Mutating a nanobody against a DUF4352 domain-containing protein

The target is a DUF4352 domain-containing protein from Bacteroidota.

Target sequence: MVPAAQGYVKISRDDNKNYAIQIEIKNLAESTRLHPPKAAYVVWMETTDNGTKNLGNLKSSSGFFTSGLTGTLEAVTPFKPKRVFITAEDRSNINYPGTQAVLSTKTF

Starting nanobody, numbered sequentially along the chain rather than by an antibody scheme: EVQLVESGGGQVETGGSLRLSCQASGSTFDKYVLAWFRQRPGKEREFVATINGNGGITTYGSSVKGRFTISRDNAKSTVYLQMNSLKPEDTAVYYCYALRKKTKSWGQGTQVTVSS

This is the structural model for those sequences.
């Protein structure tokens, strides 16, 4: 049995209507070991009025004694986040998410 | 924690171009989220552009999209803002911003003045 990927999304707002987003996901499989294999984990942000935005790829790391990857992303955006979700993709600089969802937050 | 120094501001005519630079000190520049903000006369500081450390994904404020370009050179620990087709409403103090985990850093700002 492999532990499920899990983690958090932290959102901070300042008075200038900007959002800092910090994401940390633990127990990720390497994207190349998915079925089918993928090149990257891409983080998406749904917004209330500005569609769905590519926030970037998870940056993956492993510890010497850990069995899975930890994926992280930091981003700044002027758009109000409604929901954050992660897909596995064949490439990272895409405008629309594919169908292989990995994780999703609830609506903020 | 990271120190940021902007340069490249000045006066330019409407329709002109200007390139701002922001030199960062400290390690791990490649991991920082970098951004430009500006403060126009009598207004609050507002978002201009950002470029993250993960694949260089950029986002622009609506008033500058298509005219401004953010880029980074990790070898020189520098982030740039290329500003084209400048308008008088772009007149502002432009601030460099860096984010890494708990640390948010601001530069002191550089003045850009666009004359009509």
């Amino acid at each position: 049995m492999v532990p499920a990927a899990q983690g958090y999304v932290k959102i901070s707002r300042d008075d200038n209507k900007n959002y800092a987003i910090q994401i940390e996901i633990k127990n990720l499989a390497e994207s190349t070991r998915l079925h089918p294999p993928k090149a990257a984990y891409v983080v998406w942000m749904e917004t209330t009025d500005n569609g769905t935005k590519n926030l970037g790829n998870l940056k993956s790391s492993s510890g010497f004694f850990t069995s899975g990857l930890t994926g992280t992303l930091e981003a700044v955006t002027p758009f109000k986040p409604k929901r954050v979700f992660i897909t596995a993709e064949d490439r990272s600089n895409i405008n629309y998410p594919g169908t292989q969802a990995v994780l999703s937050t609830k609506t903020f | 924690e990271v120190q940021l120094v902007e340069s490249g501001g000045g006066q330019v005519e409407t329709g002109g171009s200007l390139r701002l630079s922001c030199q960062a000190s400290g390690s791990t520049f490649d991991k920082y989220v970098l951004a430009w903000f500006r403060q126009r006369p009598g207004k609050e500081r507002e978002f201009v552009a950002t470029i993250n450390g993960n694949g260089g994904i950029t986002t622009y404020g609506s008033s500058v999209k298509g005219r401004f370009t953010i880029s980074r050179d990790n070898a020189k620990s520098t982030v740039y803002l290329q500003m084209n087709s400048l308008k008088p409403e772009d007149t502002a103090v432009y601030y460099c911003y860096a984010l890494r985990k708990k640390t948010k850093s601001w530069g002191q700002g550089t003045q850009v003045t666009v004359s009509s």

All structures and binding effects described here are computed, not measured.

The first variant changes the binder's CDR3 residues Leu99 to Ile and Arg100 to Tyr. Leu99 rests against target Val76, and Arg100 forms a salt bridge with target Glu74. The variant is dropped, as it is predicted to bind worse. No reliable pose emerges. Losing the charge pair or moving the branch point at 99 could each be responsible.

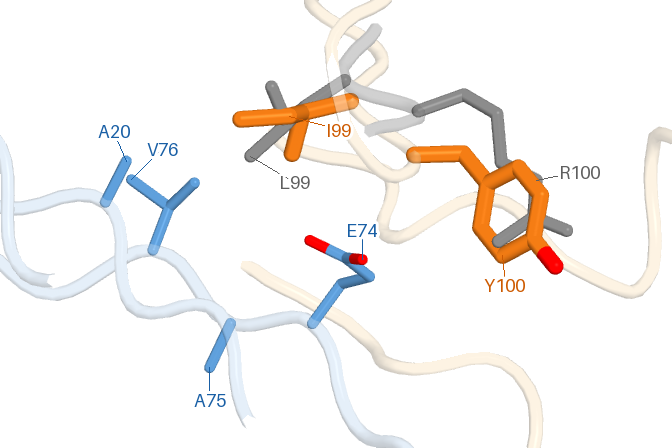
Leu99 to Ile and Arg100 to Tyr near target Ala20 and Glu74 to Val76, with old side chains gray, new ones orange and target residues blue. Each close-up shows one of several predicted models, with close polar atoms joined by dashes; the discussion ignores those that don't recur across predictions.

Here Lys101 to Glu is examined, at a CDR3 position whose backbone hydrogen-bonds to target Glu74. Predicted binding is essentially unaffected, and the starting design remains the running best. The bond survives the charge reversal, probably because it does not involve the binder's side chain.

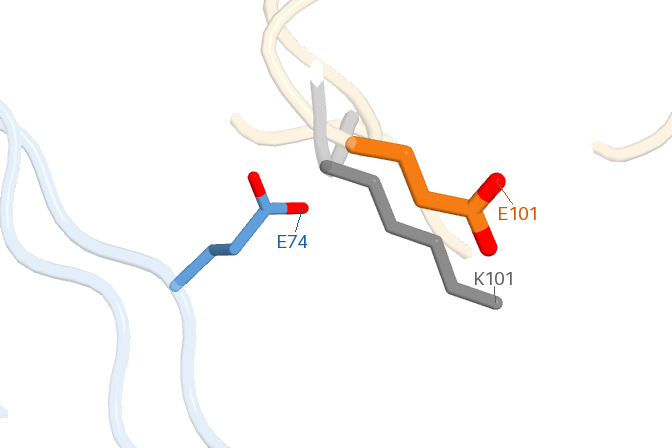
Lys101 to Glu beside target Glu74.

In CDR2, the binder's Asn54 is mutated to Met. The asparagine hydrogen-bonds to the backbone of target Asn57 and Thr72 and lies against Asn57 and Leu73. Versus the running best, this variant is predicted to bind worse. It cannot be placed with confidence. Methionine lacks the amide that makes those bonds, and its flexible chain may offer little in exchange.

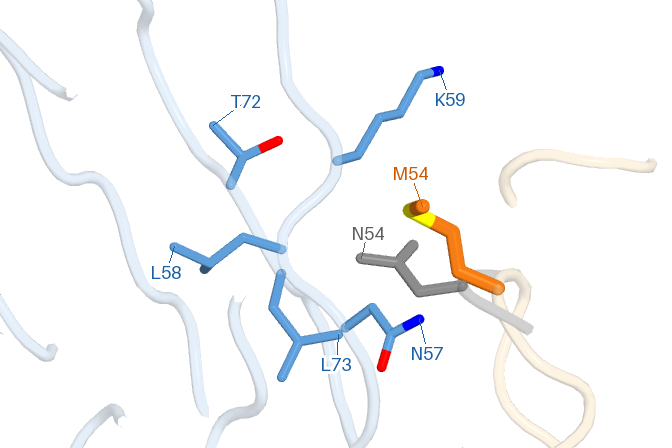
Binder Asn54 to Met near target Asn57, Lys59, Thr72 and Leu73.

Nearby in CDR2, Asn52 to Tyr replaces a residue that hydrogen-bonds to the backbone of target Leu55. The computed outcome, with the running best as the point of comparison, is a loss. The pose is uncertain, but a large ring plausibly fits poorly where a short amide reaches the target's main chain.

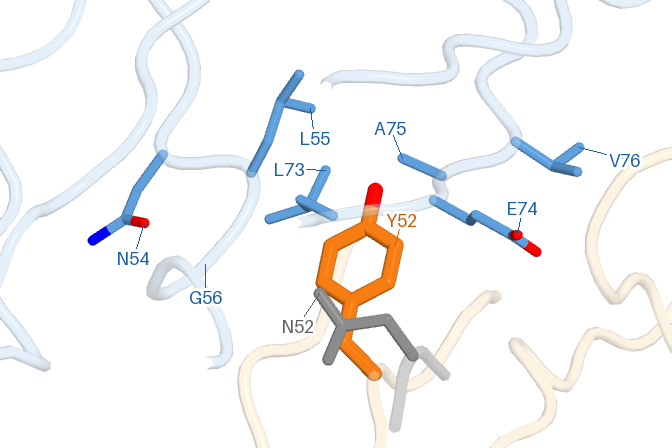
Asn52 to Tyr near target Leu55, Gly56 and Leu73 to Val76.

Pairing Asn52 to Tyr with Asn54 to Asp alters both binder asparagines, which bond to the target backbone at Leu55, Asn57 and Thr72. The variant is predicted to bind the target worse. Again there is no dependable pose. Aspartate cannot donate hydrogen bonds as asparagine does, but Tyr52 is unfavorable by itself, so the aspartate's share is unknown.

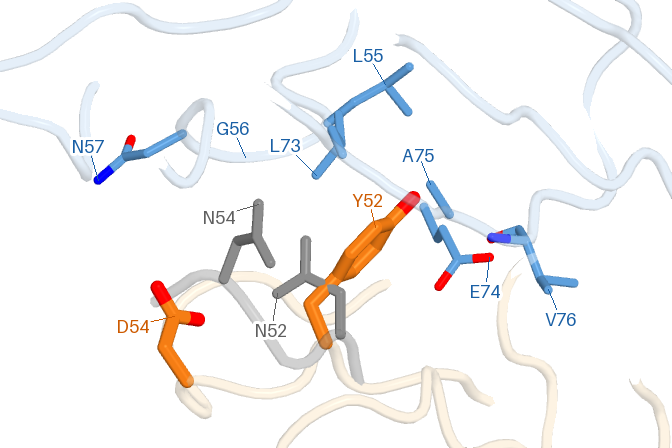
Asn52 to Tyr and Asn54 to Asp, overlaid on the earlier pose, near target Leu55 to Asn57 and Leu73 to Val76.

Back in CDR3, Tyr97 to Leu is combined with Leu99 to Tyr. Tyr97 only grazes target Val76, while Leu99 sits against it. On this prediction, the pair would make binding weaker. With no trustworthy pose, it is unclear whether removing one ring or adding the other is the cause.

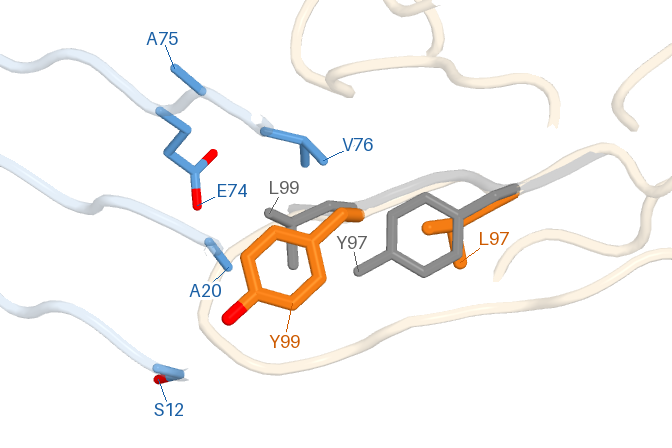
Tyr97 to Leu and Leu99 to Tyr, overlaid on the earlier pose, near target Ser12, Ala20 and Glu74 to Val76.

Ile57 to His changes a CDR2 residue lying along the target's strand at Asn54, Leu55 and Gly56. This variant is a keeper, predicted to bind better, and becomes the running best. Histidine retains all three contacts and adds a hydrogen bond to the backbone of target Asn54, although binder Thr59 loses touch with target Phe79. The likely advantage is a ring that can both cover the strand and bond to it.

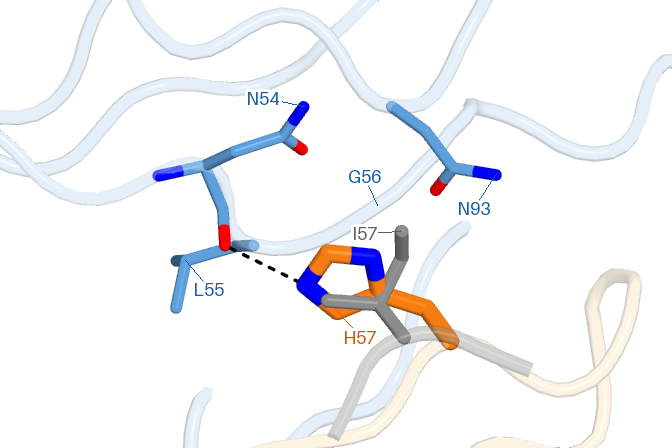
Ile57 to His beside target Asn54, Leu55, Gly56 and Asn93.

Lys101 to Arg is examined next, returning to the binder residue whose main chain bonds to target Glu74. Computed binding is about the same, so Lys101 stays. Arginine keeps that bond and adds nothing, again suggesting that the side chain matters little.

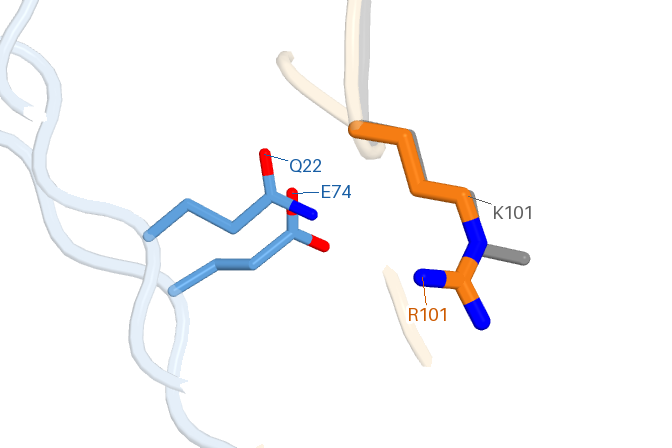
Lys101 to Arg near target Gln22 and Glu74.

Lys102 to Met alters a CDR3 residue whose positive charge sits close to that of target Lys10. Versus the running best, it is predicted to bind better, and it is carried forward with His57. Met102 nestles against target Lys10, Ile11, Ser12, Ala20 and Gln22, and its backbone hydrogen-bonds to Glu74. Elsewhere, binder Thr50 and Tyr97 close onto target Val76, and binder Lys104 bonds to target Ser12. Removing the repulsion probably lets a neutral chain of similar length settle on the sheet, drawing its neighbors in.

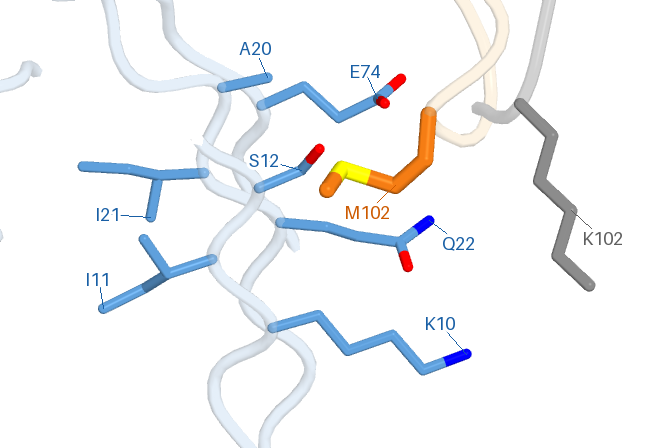
Lys102 to Met near target Lys10 to Ser12, Ala20 to Gln22, and Glu74.

Thr50 to Ser removes a methyl group from a CDR2 residue that now touches target Val76. The predicted outcome is a wash, and the running best keeps Thr50. Serine hydrogen-bonds to the Val76 backbone and binder Phe47 gains contact with that valine, but binder Asn54 loses its bond to target Thr72. These changes may roughly cancel.

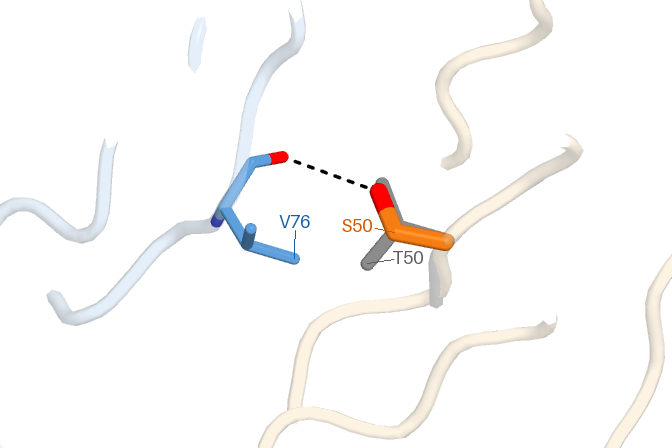
Thr50 to Ser beside target Val76.

The binder's Asn54 is next mutated to Lys. In the running best, it bonds to the backbone of target Asn57 and Thr72 and leans on Lys59. The variant is predicted to bind the target worse. Lysine loses both bonds and merely brushes Lys59, whose like charge may discourage a closer approach.

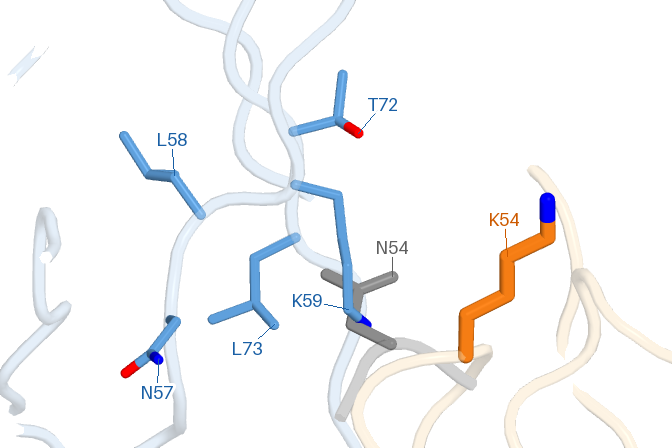
Binder Asn54 to Lys near target Asn57, Lys59 and Thr72.

Asn54 to Ser and Tyr97 to Asn together shrink two binder residues, the first bonded to target Asn57 and Thr72, the second resting on target Val76. On this prediction, they would make binding much weaker. Ser54 hardly reaches target Lys59, and Asn97 has no lasting contact. The binder's Phe47 and Leu99 pick up contacts, but its Met102 leaves target Ile11 and its Lys104 releases target Ser12. Weakening two sites at once probably explains the size of the loss, which cannot be assigned to either mutation.

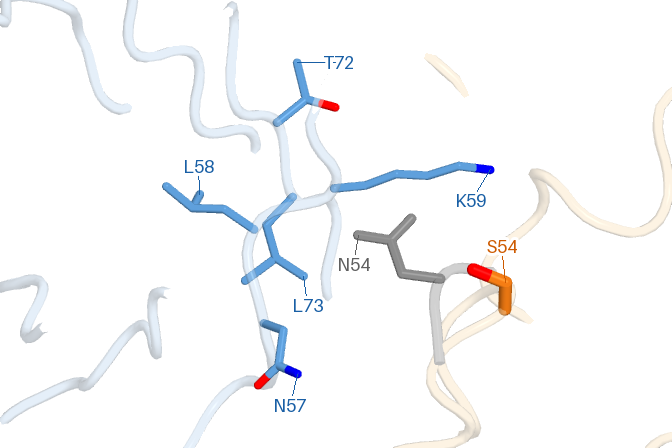
Binder Asn54 to Ser near target Asn57, Lys59 and Thr72.

Another variant combines Thr50 to Ser with Asn54 to Tyr, replacing the binder's threonine on target Val76 and its asparagine bonded to target Asn57 and Thr72. It is predicted to bind better, and both mutations enter the running best. Ser50 bonds to the Val76 backbone, with binder Phe47 again joining that valine. Tyr54 gives up the asparagine's bonds and spreads over target Asn57, Leu58 and Lys59. Since Ser50 alone makes little difference, the gain probably comes from tyrosine, though it is not tested without serine. A broad, rigid ring may repay the lost bonds in a way that flexible methionine and lysine do not.

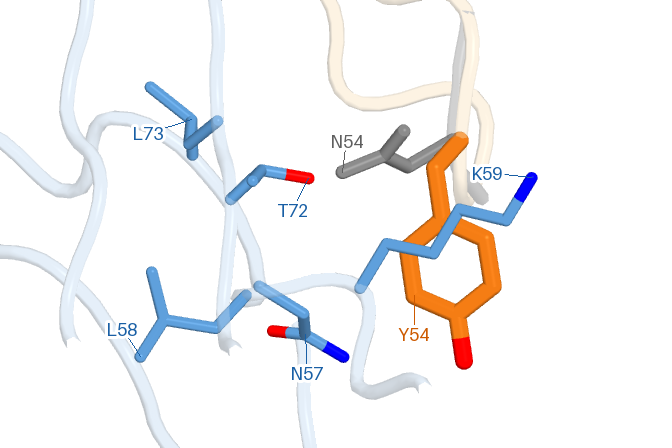
Binder Asn54 to Tyr near target Asn57, Leu58 and Lys59.

Here Gly55 to Asp and Lys101 to Asn are examined together. Gly55, in CDR2, has no persistent target contact, and Lys101 makes its backbone bond to target Glu74. Predicted binding is largely unaffected, and neither mutation is kept. Asp55 touches target Asn57 and bonds to its backbone, while Asn101 preserves the Glu74 bond. The contacts do not explain why the extra bond brings no gain.

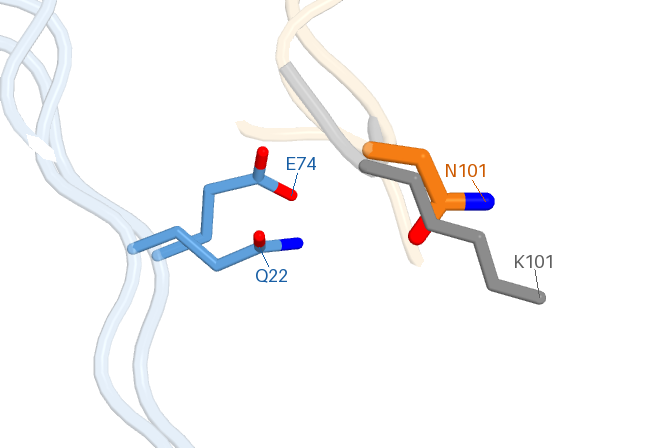
Lys101 to Asn near target Gln22 and Glu74.

Ser50 to Arg puts a long, charged side chain in place of the binder's hydroxyl that bonds to the target's Val76 backbone. Versus the running best, it is predicted to bind far worse. Arginine bonds to the backbone of target Leu55 and Val76 and presses on Ala75 and Val76. However, binder Phe47 loses Val76, and binder His57 loses its bond to target Asn54. Despite its own contacts, arginine probably crowds its neighbors and buries a charge with no acidic partner.

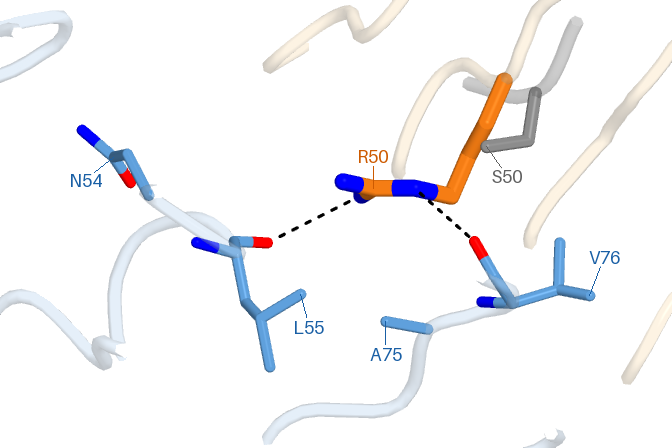
Ser50 to Arg near target Asn54, Leu55, Ala75 and Val76.

Ser50 to Val exchanges the same hydroxyl, bonded to target Val76, for a branched hydrocarbon. The computed outcome is a loss, so Ser50 stays. Valine only skims Val76, and binder Phe47 loses that contact. Binder Val33 shifts from target Ala75 to Val76, and new framework contacts, including a salt bridge from binder Glu44 to target Lys17, do not compensate. Since similarly shaped threonine does about as well as serine, the missing hydroxyl is the likely cause.

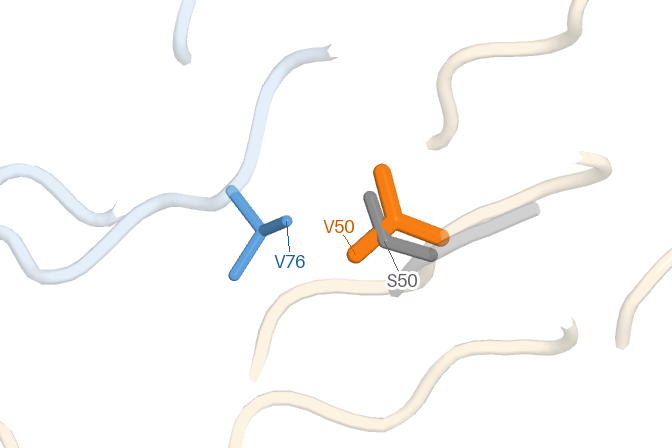
Ser50 to Val beside target Val76.

The best design overall carries Thr50 to Ser, Asn54 to Tyr, Ile57 to His and Lys102 to Met. It is predicted to bind far better than the start, with a confidently modelled interface.

Final sequence: EVQLVESGGGQVETGGSLRLSCQASGSTFDKYVLAWFRQRPGKEREFVASINGYGGHTTYGSSVKGRFTISRDNAKSTVYLQMNSLKPEDTAVYYCYALRKMTKSWGQGTQVTVSS

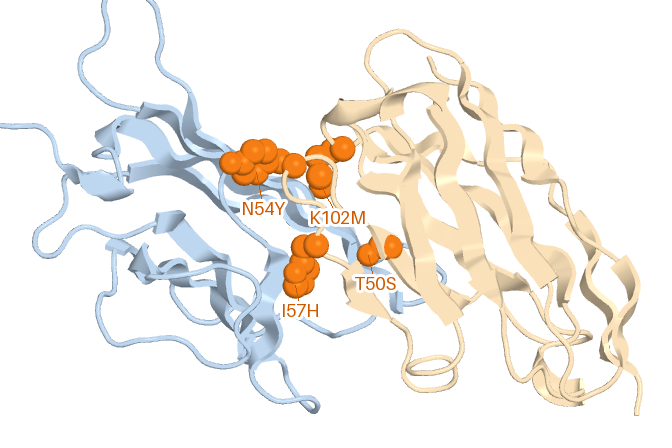
The final complex, with the target pale blue, the binder pale orange and the mutated side chains as orange spheres.

The predictions favor a binder that covers the target's Glu74 to Val76 strand and the surfaces on either side. Along that strand, binder Val33, Phe47 and Tyr97 provide packing, and the backbones of 101 and 102 bond to target Glu74. Position 101 accepts basic, acidic and neutral polar side chains. Position 50 favors a small hydroxyl-bearing residue facing target Val76.

Against target Asn54 to Lys59, the predictions favor the binder's short Asn52 amide, an aromatic ring at 54, and a ring at 57 that can hydrogen-bond to the backbone. On the other side, they favor neutral Met102 over the sheet around target Lys10, with binder Leu99 on Ala20 and Phe37 on Asn18. They disfavor positive charge at 50, 54 and 102, valine at 50, methionine at 54 and tyrosine at 52. Positions 97, 99 and 100 are changed only in paired mutations, all unfavorable, so their individual needs remain unresolved.